# Recognition of an Aquimarina DUF1579 Protein by a Nanobody

The target is the DUF1579 domain-containing protein from Aquimarina: MKTLHTVLVLIFVGFGCSQTIAQESIDHKYKEFNFWIGEWNVYKHNTDSIVGRSKIESIIDNKVIKETYHSTTSKYHGTSLNKYNPRIDQWEQFWVDNSGLTLHIAGNLEEGEMILQNEVITKKEVLLNKIKWQKNSNHTVRQTWYQSTDKGKNWVIVFDGDYKPVKKN

The starting binder is a nanobody (VHH), numbered sequentially along its chain: QVKLQESGGGLVQPGESLTLSCAVSVRIISNLEFGWYRQAPGKQREMVASINYLDSTTYLDSVKGRFTVSRDNTKNTVKLQMNSLKPEDTAIYYCNAVLLSKLGEENYWGQGTQVTVSS

In silico complex, binder last:
Amino acid sequence: MKTLHTVLVLIFVGFGCSQTIAQESIDHKYKEFNFWIGEWNVYKHNTDSIVGRSKIESIIDNKVIKETYHSTTSKYHGTSLNKYNPRIDQWEQFWVDNSGLTLHIAGNLEEGEMILQNEVITKKEVLLNKIKWQKNSNHTVRQTWYQSTDKGKNWVIVFDGDYKPVKKN
Amino acid sequence: QVKLQESGGGLVQPGESLTLSCAVSVRIISNLEFGWYRQAPGKQREMVASINYLDSTTYLDSVKGRFTVSRDNTKNTVKLQMNSLKPEDTAIYYCNAVLLSKLGEENYWGQGTQVTVSS
């Protein structure tokens, strides 16, 4: 298997090179979710039914992505903070909303899709959450939220939305 | 995704009590709000009681002090205890759940259960 360098080459000659490679890798990780940045109309997947508006902006020196979401048909709204955590090499999201939901999910970009997951253990059940963000070639983003109560044998979609760019004036 | 099944209706005499139960089937852990509604013949459906995820309750004025809504998240049930029943309480009673999400507000309804208070 390889090793580009002696497990990161700790001699003086390799030291500068290893630091530069590591910093460039971390810089790339911070940009992996940038495809979601923008102002979006959100539609129920494969319909013309708008369900909300989302503003997704880069904050805190471009190290955090914030979603601000408002329903167009109700008083529902929520927000999330999303960041790459280099200590554990994972993206994390913390979501809160006015229904009282709190989500803390983590994961990585896999084969071009951002996939964040968690496991919630209660007295009644073990609940798995999996949320996937898929960038489409038509400059839209699909967000699909799956849940499982049988340890991932069966998954149910609980949200499936298409983020379409708001037309700029 | 949310299925509601009411039970516990029936025929009773004035002053008697009934307990309505609503079995709730959910696939997600969420902070659902629940309500009991009723509809008498020829009248509009009206909210009788509601309970949110913090167990805060709201009641129709005419049932305050007589009816009590409760929820048991362990048994996935919502109950309406109806005491000191009156003929004007005669109606079909419906269990309601409200889900708030990025899809907006979604209301789910049970099939209803008949409560009849005779004279």

Every structure and binding outcome described here was computed from modeled complexes of target and binder; none was measured.

## N31A with G104T

When N31A and G104T were introduced together, what we saw was much looser predicted binding. In the parent, here the starting binder, N31 sat in CDR1 and packed against the target's G100, while G104 in CDR3 made only slight contact with the target's S71, T73 and S74. The model gave no reliable placement for either new side chain, so the contacts could not explain the result. N31A did remove a polar amide, and G104T added bulk where there had been no side chain, but the two effects could not be separated. The parent stayed as it was.

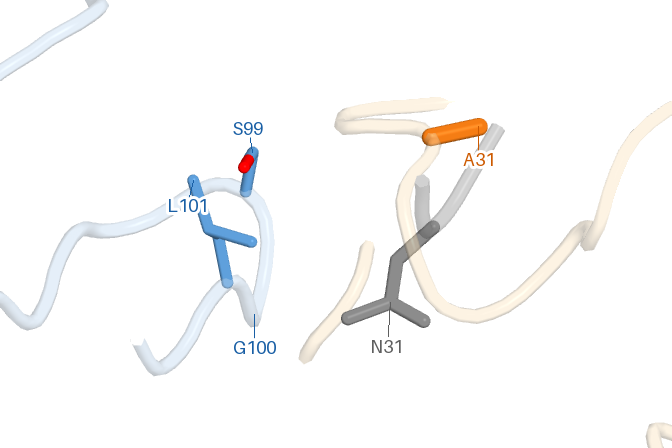
Close-up of N31A, with the old side chain in gray, the new one in orange and the target's S99, G100 and L101 in blue. These views use one predicted model apiece and draw its polar contacts as dashes; the text goes by what most predictions agree on, which may be fewer bonds.

## Y53H with L103P

It was through Y53H and L103P that the binder was modified next, and its predicted affinity for the target fell sharply. Y53, in CDR2, had packed on the target's G100. L103, in CDR3, had packed on the target's F159, a match of greasy side chain with aromatic ring. Neither replacement could be placed with confidence. Proline restricts the backbone and is smaller than leucine, which may have disturbed CDR3, but Y53H came with it and the loss could not be assigned to either. The starting binder was still the parent.

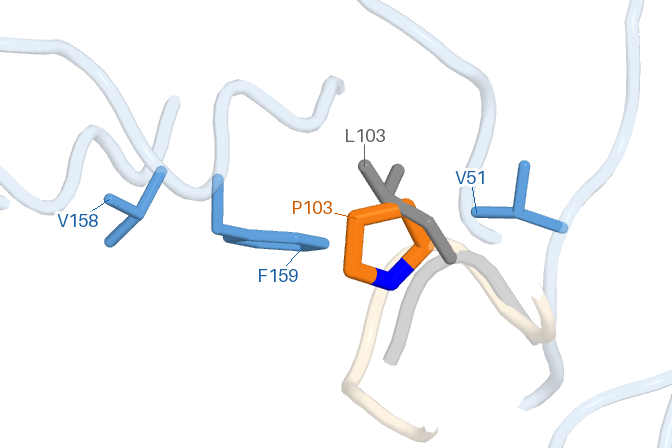
Close-up of L103P, with the target's V51, V158 and F159.

## K102W

What was modeled in this case was K102W, and it appeared to leave predicted binding to the target about unaffected. K102 lay in CDR3 and was the most connected residue of the parent. Its side chain formed a salt bridge with the target's E67 and hydrogen bonds to Q143 and Y163, it packed among Y69, Y76, W95 and F159, and its backbone hydrogen-bonded to Y69. W102 kept the backbone bond and the packing, gave up the salt bridge and the side-chain hydrogen bonds, and added contacts with the target's L101 and W145. The extra aromatic packing probably made up for the lost charge pairing. With no predicted gain, the substitution was not carried forward.

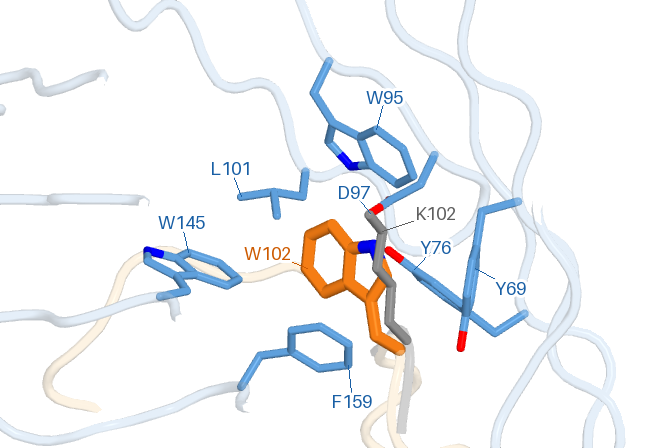
Close-up of K102W, with the target's Y69, Y76, W95, D97, L101, W145 and F159.

## Y53D

Where Y53D was made, this binder's predicted affinity was roughly preserved. The tyrosine's packing on the target's G100 disappeared, and D53 found no lasting partner of its own. Nearby, however, the binder's N31 gained a hydrogen bond to the backbone of the target's S99. That new bond may have offset the lost aromatic contact. The parent kept its tyrosine.

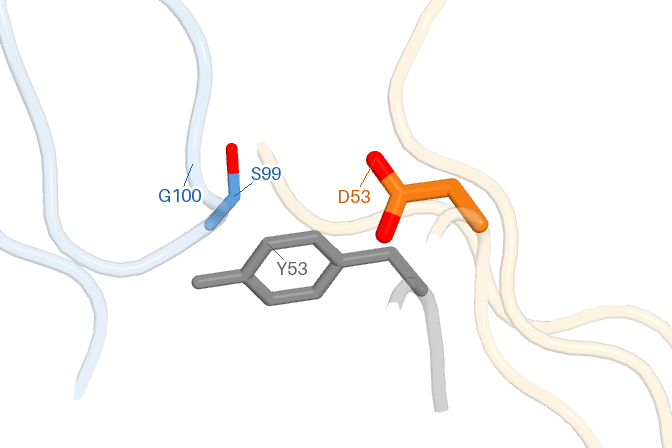
Close-up of Y53D, with the target's S99 and G100.

## Y53R

Y53R vs. the parent, in predicted binding: advantage to the variant. The binder settled into a somewhat different pose, in which R53 packed on the target's S99 and L101 instead of G100. Other binder residues found partners as well: S30 hydrogen-bonded to the target's E125, N31 hydrogen-bonded to Q147, and T74, in the framework, packed on K124. The long arginine probably suited this stretch better than the tyrosine had, although its own share could not be told apart from that of the shifted pose. This design became the new parent.

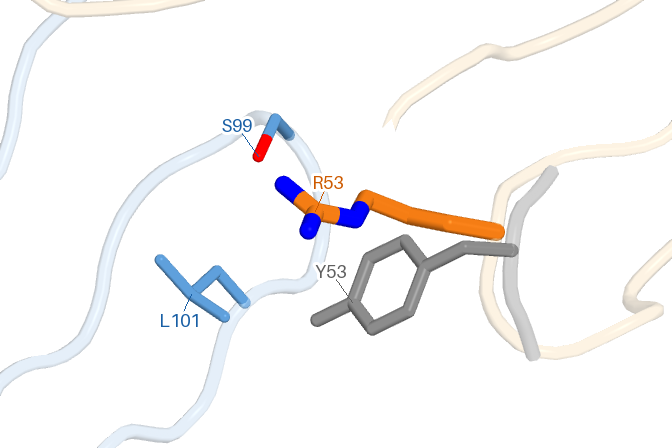
Close-up of Y53R, with the old binder laid onto the new pose and the target's S99 and L101.

## E33Y

When E33Y was introduced, what we saw was looser predicted binding. E33, in CDR1, had made only a glancing contact with the target's S99. Y33 did more there, packing on S99 and hydrogen-bonding to its backbone. Around it, the binder's D55 began to pack on the target's K124 while T74 let go of that same lysine. On balance these contacts did not explain the decline; the cost of fitting a bulky ring at this position is one possibility. The parent, with R53 and E33, was retained.

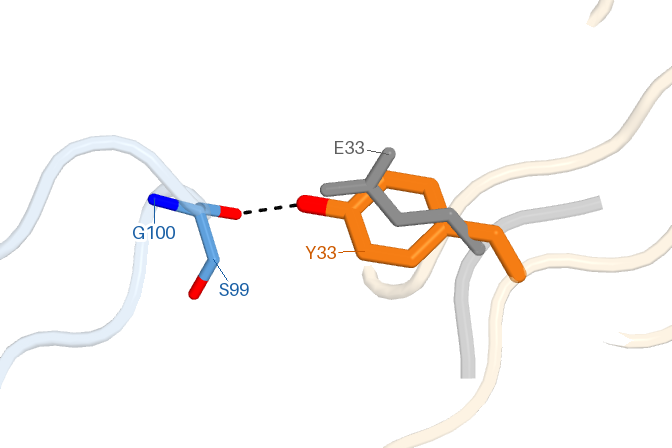
Close-up of E33Y, with the target's S99 and G100.

## L54S with D55G

It was through L54S and D55G, both in CDR2, that the binder was modified, and its predicted affinity for the target rose. L54 had packed on the target's G100, and the smaller, polar S54 still did. D55 had lightly touched the target's K124, and G55 touched nothing consistently. Meanwhile the binder's E33 came to pack on the target's S99. Less bulk beside a glycine may have let the loop sit more comfortably, but the two substitutions were made together and neither could be credited alone. Both were carried forward in a new parent.

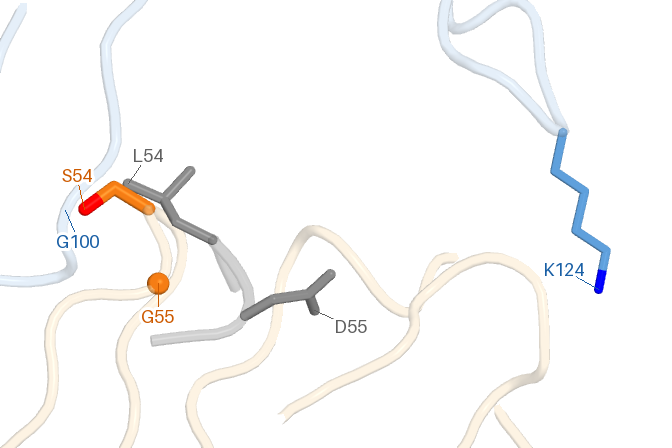
Close-up of L54S and D55G, with the target's G100 and K124.

## R53N with S101V

What was modeled in this case was R53N with S101V, and the pair appeared to impair predicted binding to the target severely. In the parent, R53 packed on the target's S99 and L101 and shared a backbone-to-backbone hydrogen bond with S99. N53 kept only a faint contact with N98. In CDR3, V101 grazed the target's Y76 much as S101 had. The pose moved: N31 now packed on the target's S99 and G100, and E33 formed a salt bridge with K75, but I28 lost its packing on Q147 and T149, and N31 its hydrogen bond to Q147. The loss of the contacts at position 53 probably mattered, though S101V had been made alongside. The parent was unchanged.

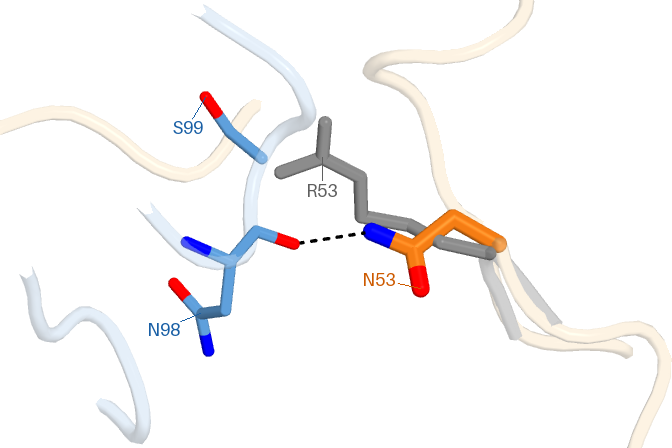
Close-up of R53N, with the old binder laid onto the new pose and the target's N98 and S99.

## L100E

Where L100E was made, this binder's predicted affinity slipped. L100, in CDR3, had packed on the target's Y76, N98 and S99. E100 held on to Y76 alone, and the neighboring K102 also lost its packing on Y76. A charged side chain was probably a poor replacement for a greasy one in a contact made by packing. Leucine stayed in the parent.

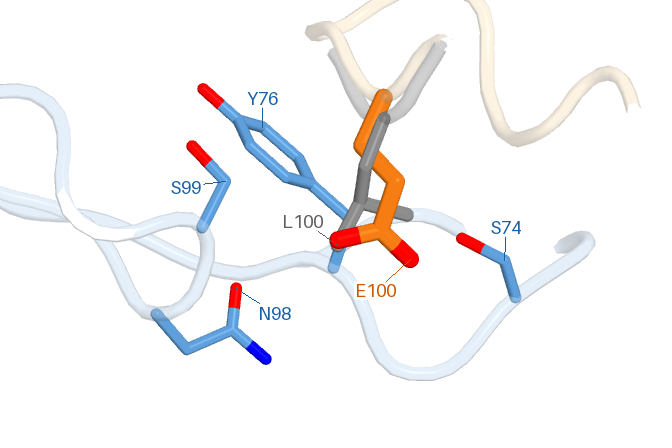
Close-up of L100E, with the target's S74, Y76, N98 and S99.

## R53M

R53M vs. the parent, in predicted binding: a large advantage to the parent. This substitution tested position 53 by itself. M53 still packed on the target's S99, but the contact with L101 and the backbone-to-backbone hydrogen bond with S99 were gone, and the binder's E33 no longer packed on S99. Methionine is flexible and fairly long but carries no charge, and greasy contact with S99 alone was apparently not enough. The parent kept R53.

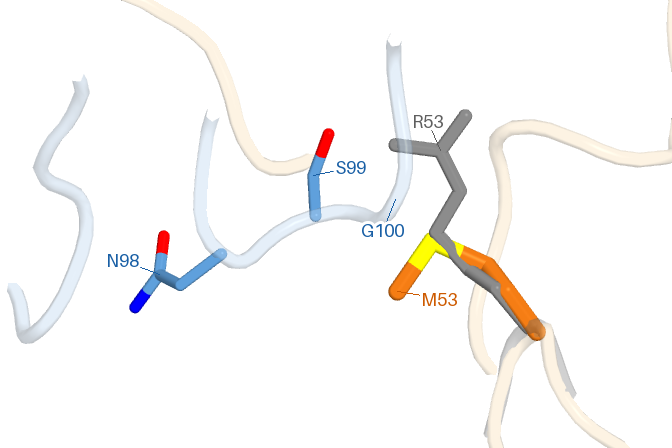
Close-up of R53M, with the old binder laid onto the new pose and the target's N98, S99 and G100.

## E33T

When E33T was introduced, what we saw was steady predicted binding. E33 had packed on the target's S99, and the shorter T33 only grazed it. Since the outcome hardly moved, neither the acid's charge nor its fuller contact seemed essential here. E33 remained in the parent.

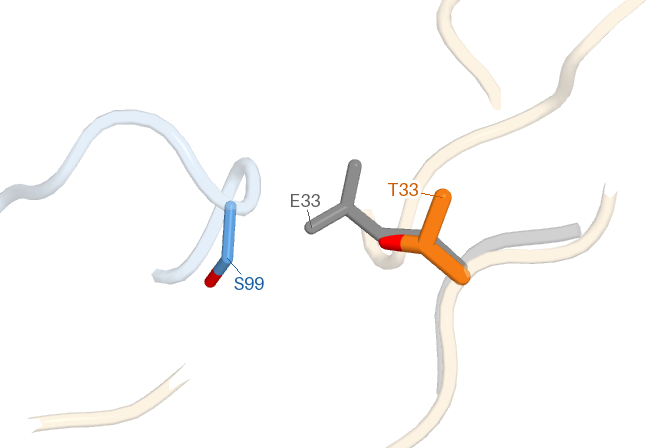
Close-up of E33T, with the target's S99.

## R53T

It was through R53T that the binder was modified, and its predicted affinity for the target fell steeply. T53 made no lasting contact with the target: the packing on S99 and L101 and the backbone-to-backbone hydrogen bond with S99 all vanished, and E33 again lost its packing on S99. The short threonine probably could not reach what the arginine had reached. The parent was kept.

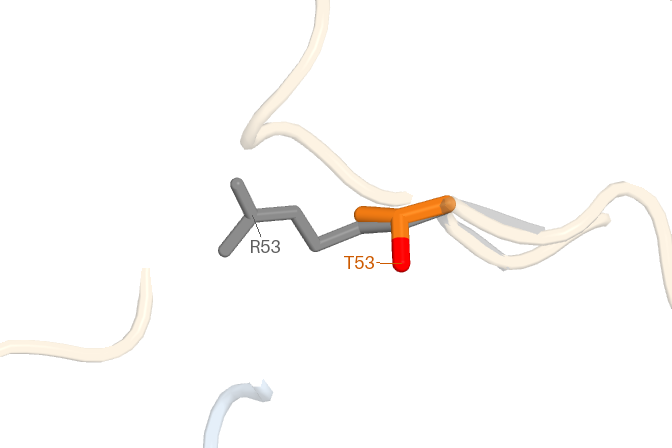
Close-up of R53T, with the old binder laid onto the new pose and no target residue close enough to be drawn.

## S101D with G104R

What was modeled in this case was S101D with G104R, and the pair appeared to leave predicted binding to the target about unaffected. Both positions lie in CDR3 and had made only slight contacts, S101 with the target's Y76 and G104 with S71, T73 and S74. D101 lightly touched Y76 and V158, and R104 exchanged its earlier neighbors for a light touch on V158. Trading one set of weak contacts for another fits a tie, though opposing effects could also have canceled. Neither substitution was carried forward.

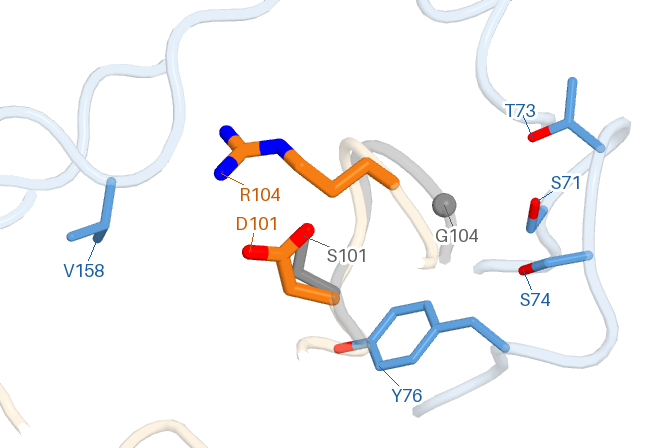
Close-up of S101D and G104R, with the target's S71, T73, S74, Y76 and V158.

## N52D

Where N52D was made, this binder's predicted affinity climbed. N52, in CDR2, had packed on the target's S99, and D52 did the same, so the contacts did not explain the gain. The two side chains are nearly equal in size, which leaves the added negative charge as the likeliest source, by a route the model did not reveal. D52 was carried forward in a new parent.

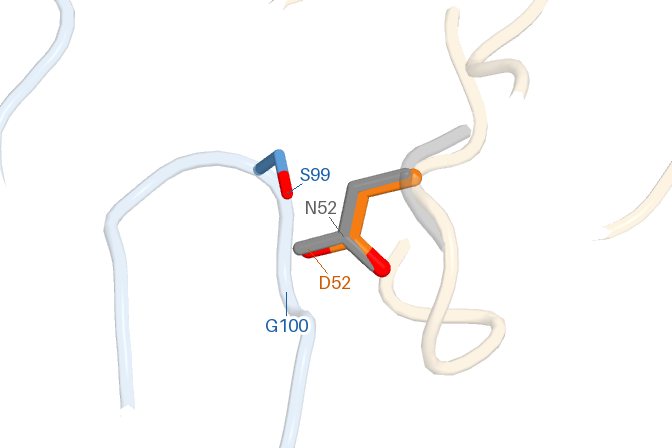
Close-up of N52D, with the target's S99 and G100.

## N31S with L100I

N31S with L100I vs. the parent, in predicted binding: a large advantage to the parent. S31 kept the hydrogen bond to the target's Q147, and I100 kept its packing on Y76 and S99 but lost N98. R27 gained a salt bridge with the target's D150, and L103 gained packing on K44. Against this, R53 lost its backbone-to-backbone hydrogen bond with S99 and its packing on S99 and G100. That loss probably weighed most, but which substitution caused it could not be determined. The parent stood.

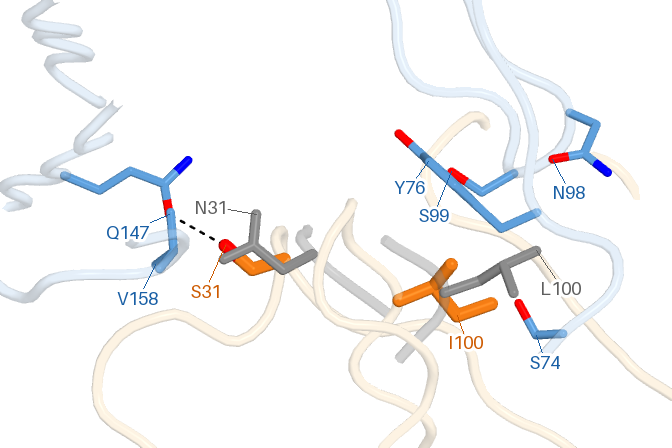
Close-up of N31S and L100I, with the target's S74, Y76, N98, S99, Q147 and V158.

## The Final Design

The best design was therefore the parent carrying N52D, Y53R, L54S and D55G, all in CDR2, and its predicted binding was far better than that of the starting binder: QVKLQESGGGLVQPGESLTLSCAVSVRIISNLEFGWYRQAPGKQREMVASIDRSGSTTYLDSVKGRFTVSRDNTKNTVKLQMNSLKPEDTAIYYCNAVLLSKLGEENYWGQGTQVTVSS

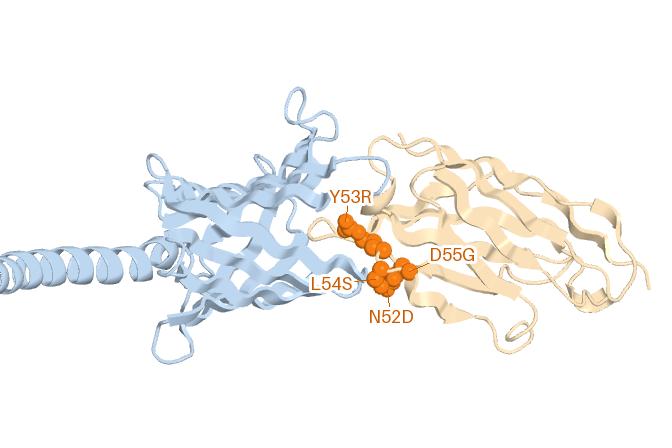
The whole final complex, with the target in pale blue, the binder in pale orange and the side chains that differ from the start as orange spheres.

## What This Target Wants from a Binder

The predictions favored a CDR2 fitted closely to the target's S99, G100 and L101. Position 53 mattered most clearly. Arginine improved on tyrosine there, and once it was in place, methionine and threonine each cost a great deal, as did asparagine alongside S101V. Aspartate at 53 merely tied with the original tyrosine, before the pose had shifted. Next to it, position 52 favored an acid over its amide, and positions 54 and 55 favored small residues, serine and glycine, though these were tested only as a pair.

In CDR3, position 100 called for a greasy side chain against the target's Y76, N98 and S99. Glutamate was predicted to be worse, and isoleucine fared badly, but only in company with N31S. Position 102 accepted either a lysine, paired with the target's E67, or a tryptophan that leaned on the surrounding aromatic residues. Leucine at 103 packed on V51 and F159 in the final model; proline there is best avoided, with the caution that it was tried only beside Y53H.

In CDR1, N31 hydrogen-bonded to the target's Q147 in the final model, and both designs that replaced it did much worse, each with a second substitution present. Position 33 tolerated glutamate or threonine but not, by prediction, a bulky tyrosine. Positions 101 and 104 touched the target only lightly and took charged residues together without predicted loss, so they offered little to build on.